Side-chain edits in a minibinder against an Rrf2 family regulator

A largely helical protein surface that mixes greasy side chains with charged ones poses a double problem: a binder must cover the nonpolar parts without crowding them or stranding polar groups away from water. The target here was an Rrf2 family transcriptional regulator from Actinomycetota, and the binder was a 72-residue design with three helices. All structures and outcomes described here were computed, and none was measured.

Target sequence: MRFTAKTEYAVRAIIEIALVTDDKPAQVREIASKQAIPERFLEQVMAALKKASLIESIRGAQGGYRLTRPASEITMAQIIEAIEGPMQVMECLSKDNEHQKCHQAGLCAVKDVWASVQSSIVEALDSISLAKLTDNYKAKQKDSVGSAGPG

Starting binder sequence: SDDEDLSPEEQFLRNLIRLMRLAKRLGFSVFDIIRARVKNGIDKIASMSDSEAEEFIEENKDLLEELMEAAQ

In the starting model, Phe12, Leu13 and Leu16 of the binder's first helix gathered around target Trp114, joined by Ile45 from the second helix and Phe56 from the third. Binder Ile33, Ile34 and Arg37 lay along the target helix bearing Ser120, Ile121 and Ala124. Every edit was made in the binder, on the best design so far, termed the current lead.

Against the target, the Ser29Asp variant was predicted to perform better than the starting design. In the binder's second helix, serine had hydrogen-bonded to target Asn136. Aspartate kept that bond and added a salt bridge to target Lys132, and this charge pairing plausibly explained the gain. Binder Leu26 also acquired a backbone hydrogen bond to Asn136. The variant became the current lead.

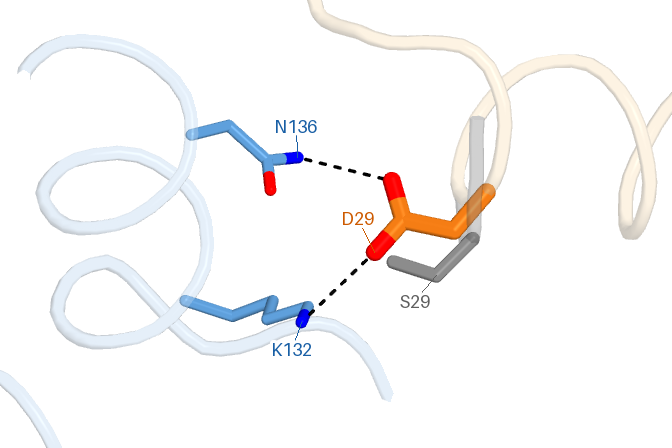
Ser29Asp beside target Lys132 and Asn136, with the old side chain gray, the new one orange and target residues blue. Dashes in these pictures mark polar contacts in a single prediction; the text follows the consensus of the predictions, so the two can differ.

Introducing Gln11Arg left the predicted affinity essentially unchanged. Neither side chain held a steady target contact from this first-helix position, so the added charge apparently had no partner. The edit was not kept.

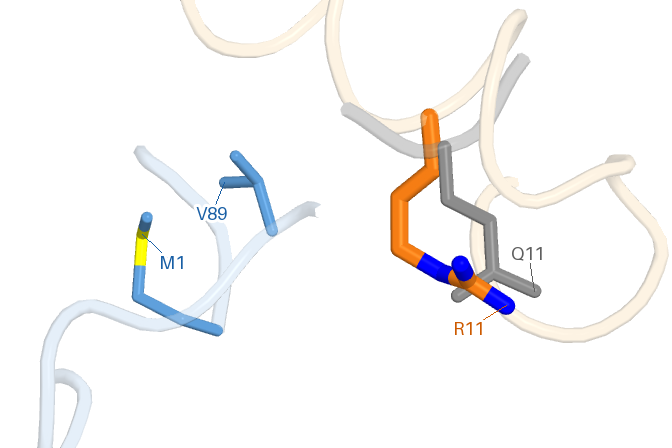
Gln11Arg with target Met1 and Val89.

A binder carrying Gly41Ala, Phe56Gln and Leu64Val underperformed the current lead in modelled binding and was set aside. Ala41 settled against target Trp114, but Gln56 only grazed target Val110 and Trp114, which phenylalanine had covered, and Val64 lost the leucine's faint contact. Replacing an aromatic ring with an amide on a nonpolar patch was a plausible cost, although the edits were not separated.

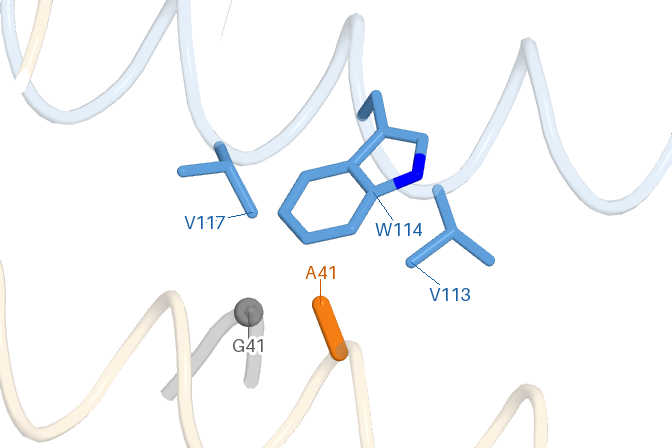
Gly41Ala with target Val113, Trp114 and Val117.

Ile34Leu registered as probably neutral for computed affinity. Both isomers rested on target Leu125 from the second helix, suggesting that this contact tolerated either branching pattern. Ile34 was retained.

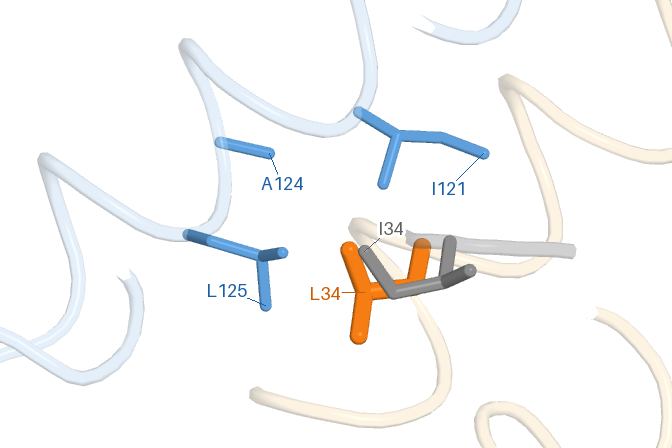
Ile34Leu with target Ile121, Ala124 and Leu125.

According to the model, Leu26Asn, Arg37Lys and Glu52Ser together likely diminished binding. Leu26, in the first helix, had nestled among target Val11, Met76 and Leu133. Asparagine instead hydrogen-bonded to target Glu8, and binder Phe28 took over the nonpolar contacts. Lys37 still touched target Ser120 but lacked arginine's hydrogen bond to its backbone and the contacts with target Ile121 and Ala124. Ser52 stayed by target Gly106 and added Leu107. The losses at positions 26 and 37 could each have mattered, and none of the edits was kept.

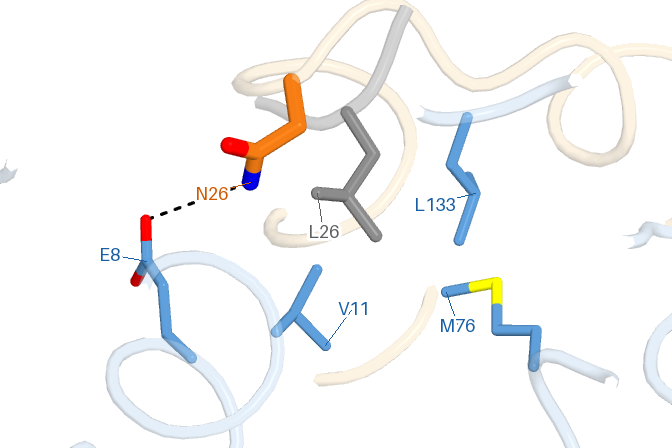
Leu26Asn with target Glu8, Val11, Met76 and Leu133.

The Phe56Trp variant was predicted to perform worse against the target than the current lead. The larger ring kept target Val110 and Trp114 and reached Leu107, but binder Leu26 and Asp29 both lost their hydrogen bonds to target Asn136. Extra bulk on the third helix may have disturbed the fit at the far end of the interface. Phe56 stayed in place.

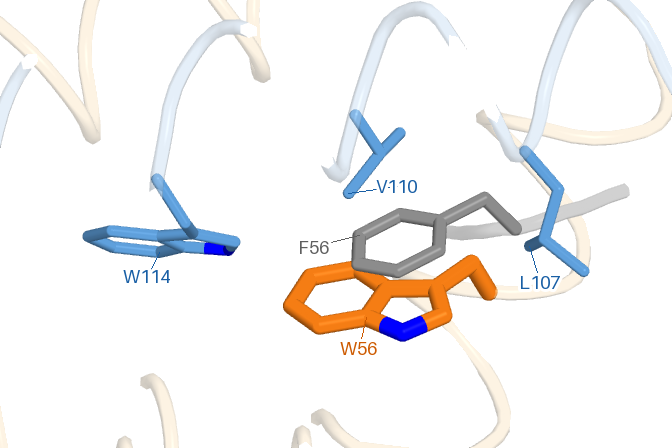
Phe56Trp with target Leu107, Val110 and Trp114.

Introducing Arg25Phe, Ile33Leu and Ile34Leu made little difference to the expected affinity. Phe25 gave up arginine's salt bridge to target Glu8 and lay against target Arg12 and Tyr137, keeping the backbone hydrogen bond to Lys140. Leu33 added target Ile128 to its contact with Ala124, while Leu34 remained on Leu125. New packing may have offset the lost ion pair. The current lead stood.

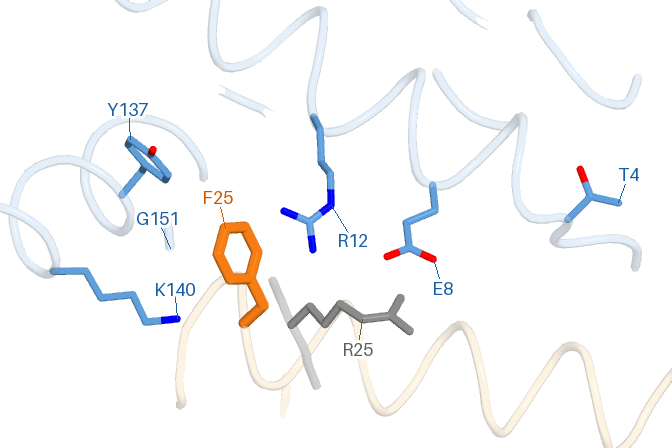
Arg25Phe with target Thr4, Glu8, Arg12, Tyr137, Lys140 and Gly151.

A binder carrying Asp50Asn roughly matched the current lead in predicted binding and was not adopted. The loop aspartate had only brushed target Ala109, and asparagine made no lasting contact, so this charge seemed to matter little.

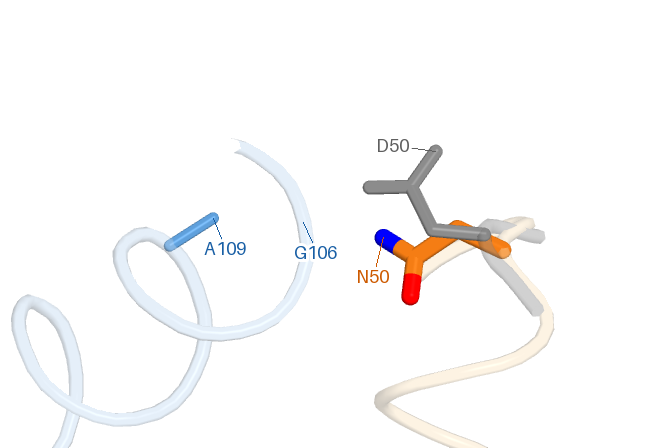
Asp50Asn with target Gly106 and Ala109.

Leu19Trp was marked by a large predicted loss of affinity and was discarded. From the first helix, leucine had rested on target Leu125, and tryptophan additionally reached target Met1, Phe3 and Met76. However, binder Leu26 lost target Leu133 and Asn136, and binder Ile33 lost Ala124. The indole was probably too large for the space, gaining contacts at its neighbors' expense.

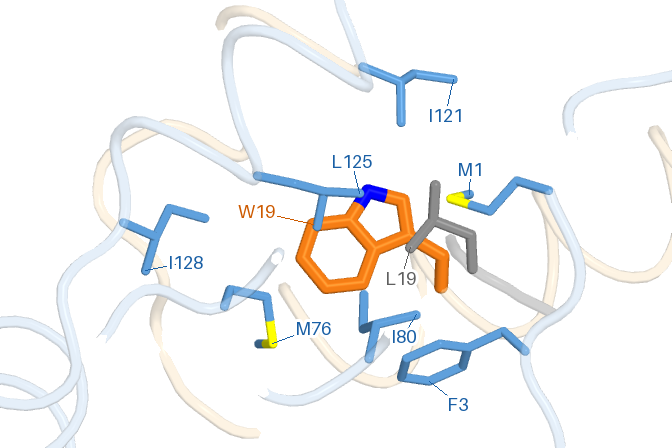
Leu19Trp with target Met1, Phe3, Met76, Ile80, Ile121, Leu125 and Ile128.

The model indicated that Leu13Met, Val30Tyr and Glu52Arg likely weakened binding, and they were not carried forward. Met13 stayed on target Trp114, and Arg52 added target Gln104 to its contact with Gly106. Tyr30 kept target Ile128 but exchanged Met76 for Leu125 and Leu133, while binder Leu26 lost its packing against target Val11, Met76 and Leu133. The tyrosine may have crowded it out, though no variant tested that edit alone.

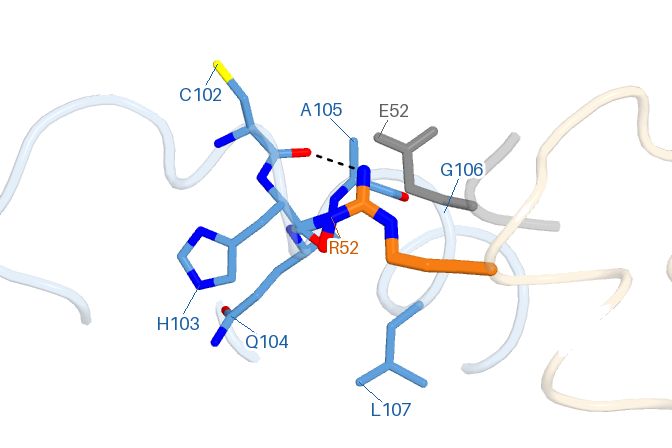
Glu52Arg with target Cys102, His103, Gln104, Ala105, Gly106 and Leu107.

Against the target, the Ile45Lys, Ala53Gly and Leu67Lys variant was computed to perform far worse than the current lead. Ile45 had covered target Val110, Val113 and Trp114, whereas lysine lay by Asp112, Val113 and Ser116, and the whole binder shifted. Neither Gly53 nor Lys67 held a target contact. A charge probably suited the greasy patch poorly, and glycine may also have loosened the third helix. All three edits were dropped.

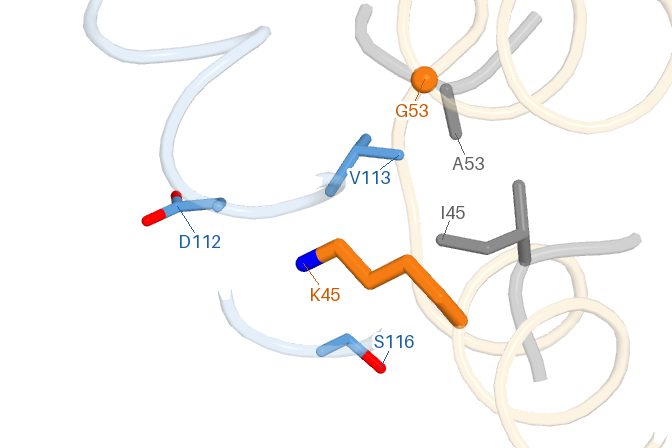
Ile45Lys and Ala53Gly with target Asp112, Val113 and Ser116, the old binder laid onto the new pose.

Introducing Glu9Asp, Phe12Tyr and Ile42Thr sharply decreased the predicted affinity, and the variant was abandoned. The model could not place it reliably, so its contacts were unknown. Previously, Phe12 had sat against target Val89, Met90 and Trp114, while Glu9 and Ile42 had only skimmed the target. A hydroxyl in those nonpolar surroundings was one possible cause, and a weakened binder fold another.

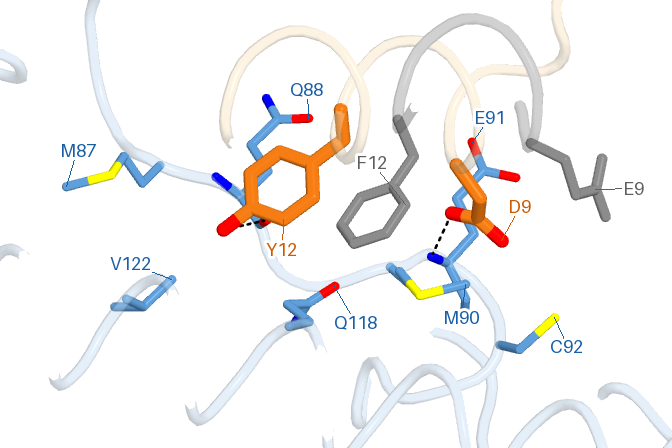
Phe12Tyr and Glu9Asp with target Met87, Gln88, Met90, Glu91, Cys92, Gln118 and Val122.

A binder carrying Asp29Glu fell short of the current lead in modelled binding. Despite its identical charge, glutamate lost the salt bridge to target Lys132 and the hydrogen bond to Asn136. One extra methylene apparently put the carboxylate out of register with both partners. Asp29 was retained.

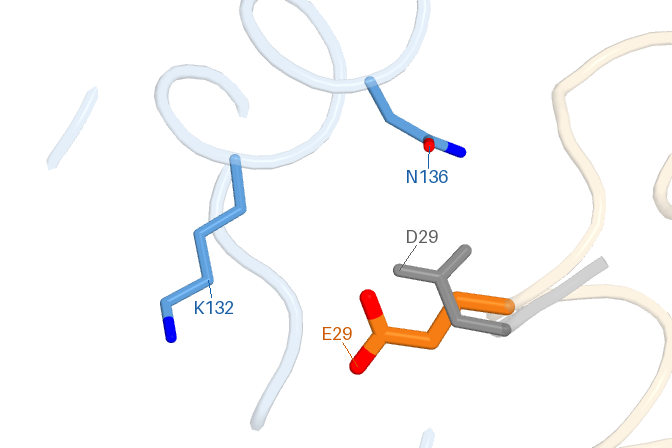
Asp29Glu with target Lys132 and Asn136.

Glu9Arg, Gln11Leu and Leu67Ile together registered a large predicted affinity loss and were not kept. Arg9 lay on target Trp114, whereas glutamate had been in glancing contact with target Lys111. Positions 11 and 67 had no steady contact before or after, and binder Ile45 slipped off target Val110. Charge reversal near a lysine could have contributed, but the contacts did not account for so large a drop.

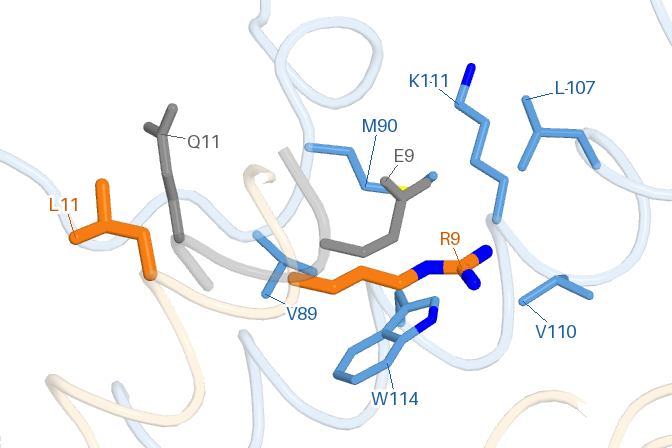
Glu9Arg and Gln11Leu with target Val89, Met90, Leu107, Val110, Lys111 and Trp114.

By the model's account, Ile45Leu likely had no effect on binding. Leucine released target Val113 but still covered Val110 and Trp114. Read alongside the lysine variant, this suggested that nonpolar character mattered here more than exact shape. Ile45 remained.

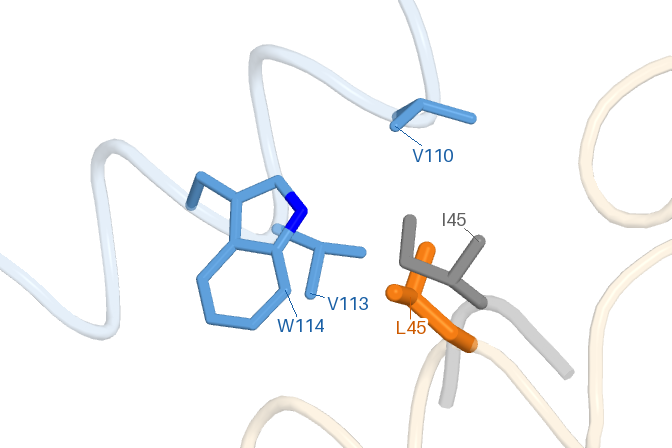
Ile45Leu with target Val110, Val113 and Trp114.

The Leu19Asn, Arg25Ile and Asp29Phe variant was predicted to perform far worse than the current lead and was set aside. Asn19 left target Leu125 and scarcely reached Met87. Ile25 touched target Glu8 but could form no salt bridge, and Phe29 lost both target Lys132 and Asn136. Nonpolar and polar contacts thus disappeared together, and their shares of the loss could not be assigned.

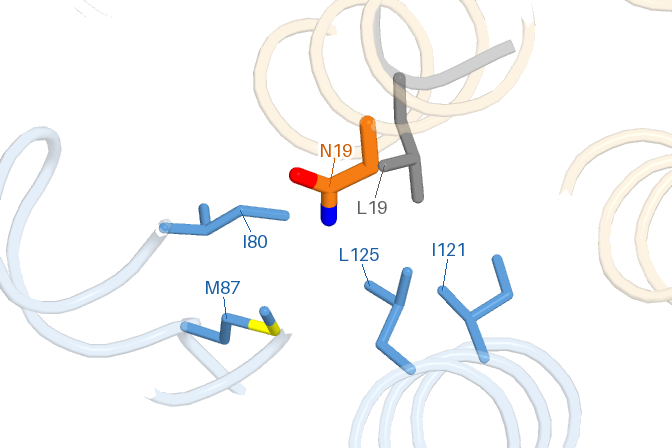
Leu19Asn with target Ile80, Met87, Ile121 and Leu125.

Introducing Phe12Leu, Arg37Ala and Ile42Arg greatly decreased the expected affinity, and none was retained. No trustworthy binding arrangement emerged. The edits removed the ring that had met target Val89, Met90 and Trp114, truncated the arginine that had bonded to the backbone of target Ser120, and put a charge at a position bordering Trp114. Both variants that could not be placed had altered Phe12 and Ile42, leaving either position suspect.

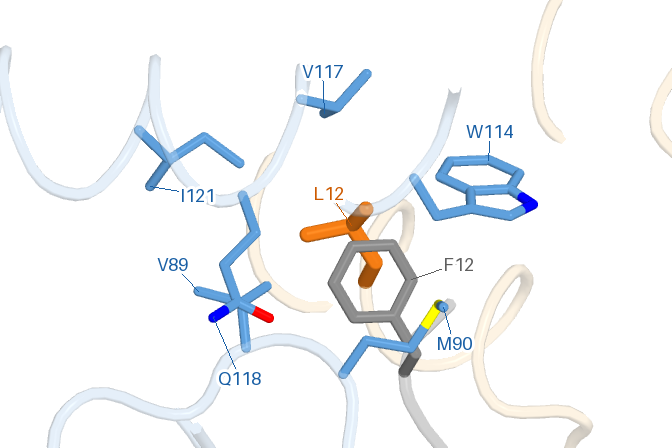
Phe12Leu with target Val89, Met90, Trp114, Val117, Gln118 and Ile121.

A binder carrying Asp2Glu, Asn15Ser and Phe56Tyr outperformed the current lead in predicted binding and replaced it. Position 2 had no steady target contact in either form. Unlike the unengaged asparagine, Ser15 fitted against target Arg2 and Phe3 and hydrogen-bonded to the Phe3 backbone. Tyr56 kept target Val110, reached Leu107 and hydrogen-bonded to Trp114, as did binder Glu9. Tyrosine offers a ring slimmer than tryptophan's together with a hydroxyl, which may have suited this patch, but the gain belonged to the edits as a group.

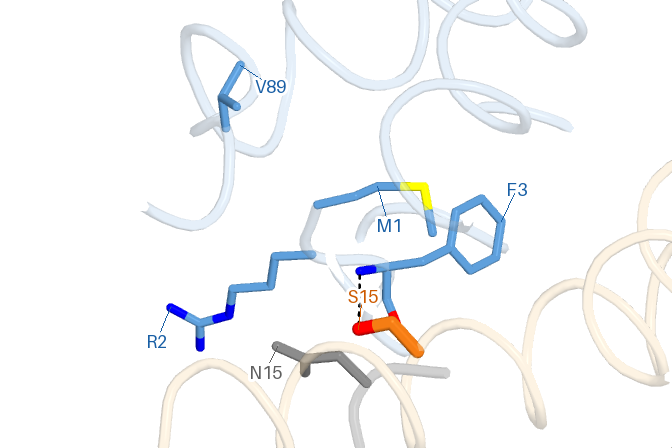
Asn15Ser with target Met1, Arg2, Phe3 and Val89.

This variant, combining Asp2Glu, Asn15Ser, Ser29Asp and Phe56Tyr, was the best overall. It was predicted to bind far better than the starting design, with a confidently modelled interface.

Final binder sequence: SEDEDLSPEEQFLRSLIRLMRLAKRLGFDVFDIIRARVKNGIDKIASMSDSEAEEYIEENKDLLEELMEAAQ

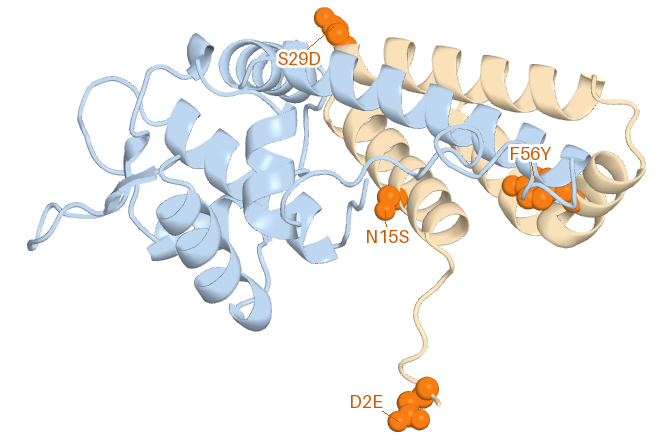
The final complex, with the target pale blue, the binder pale orange and side chains that differ from the start as orange spheres.

Overall, the predictions favored a well-fitted nonpolar surface with short, accurately placed polar groups. Around target Val110 and Trp114, they favored isoleucine or leucine at binder position 45 and phenylalanine or tyrosine at 56. Toward target Ile121 and Leu125, they favored leucine at 19 and either isoleucine or leucine at 34. The clearest polar preference was aspartate at 29, facing target Lys132 and Asn136. Serine at 15 against the target's N-terminal backbone, like Tyr56, had support only in combination, as did preserving binder Phe12, Leu26, Arg37 and Ile42.

The predictions disfavored tryptophan at binder positions 19 and 56, a longer acid at 29, and combinations that put polar or charged side chains in place of nonpolar ones at 19, 26, 45 or 56. Additional local contacts brought no predicted benefit when the tryptophans making them cost contacts elsewhere.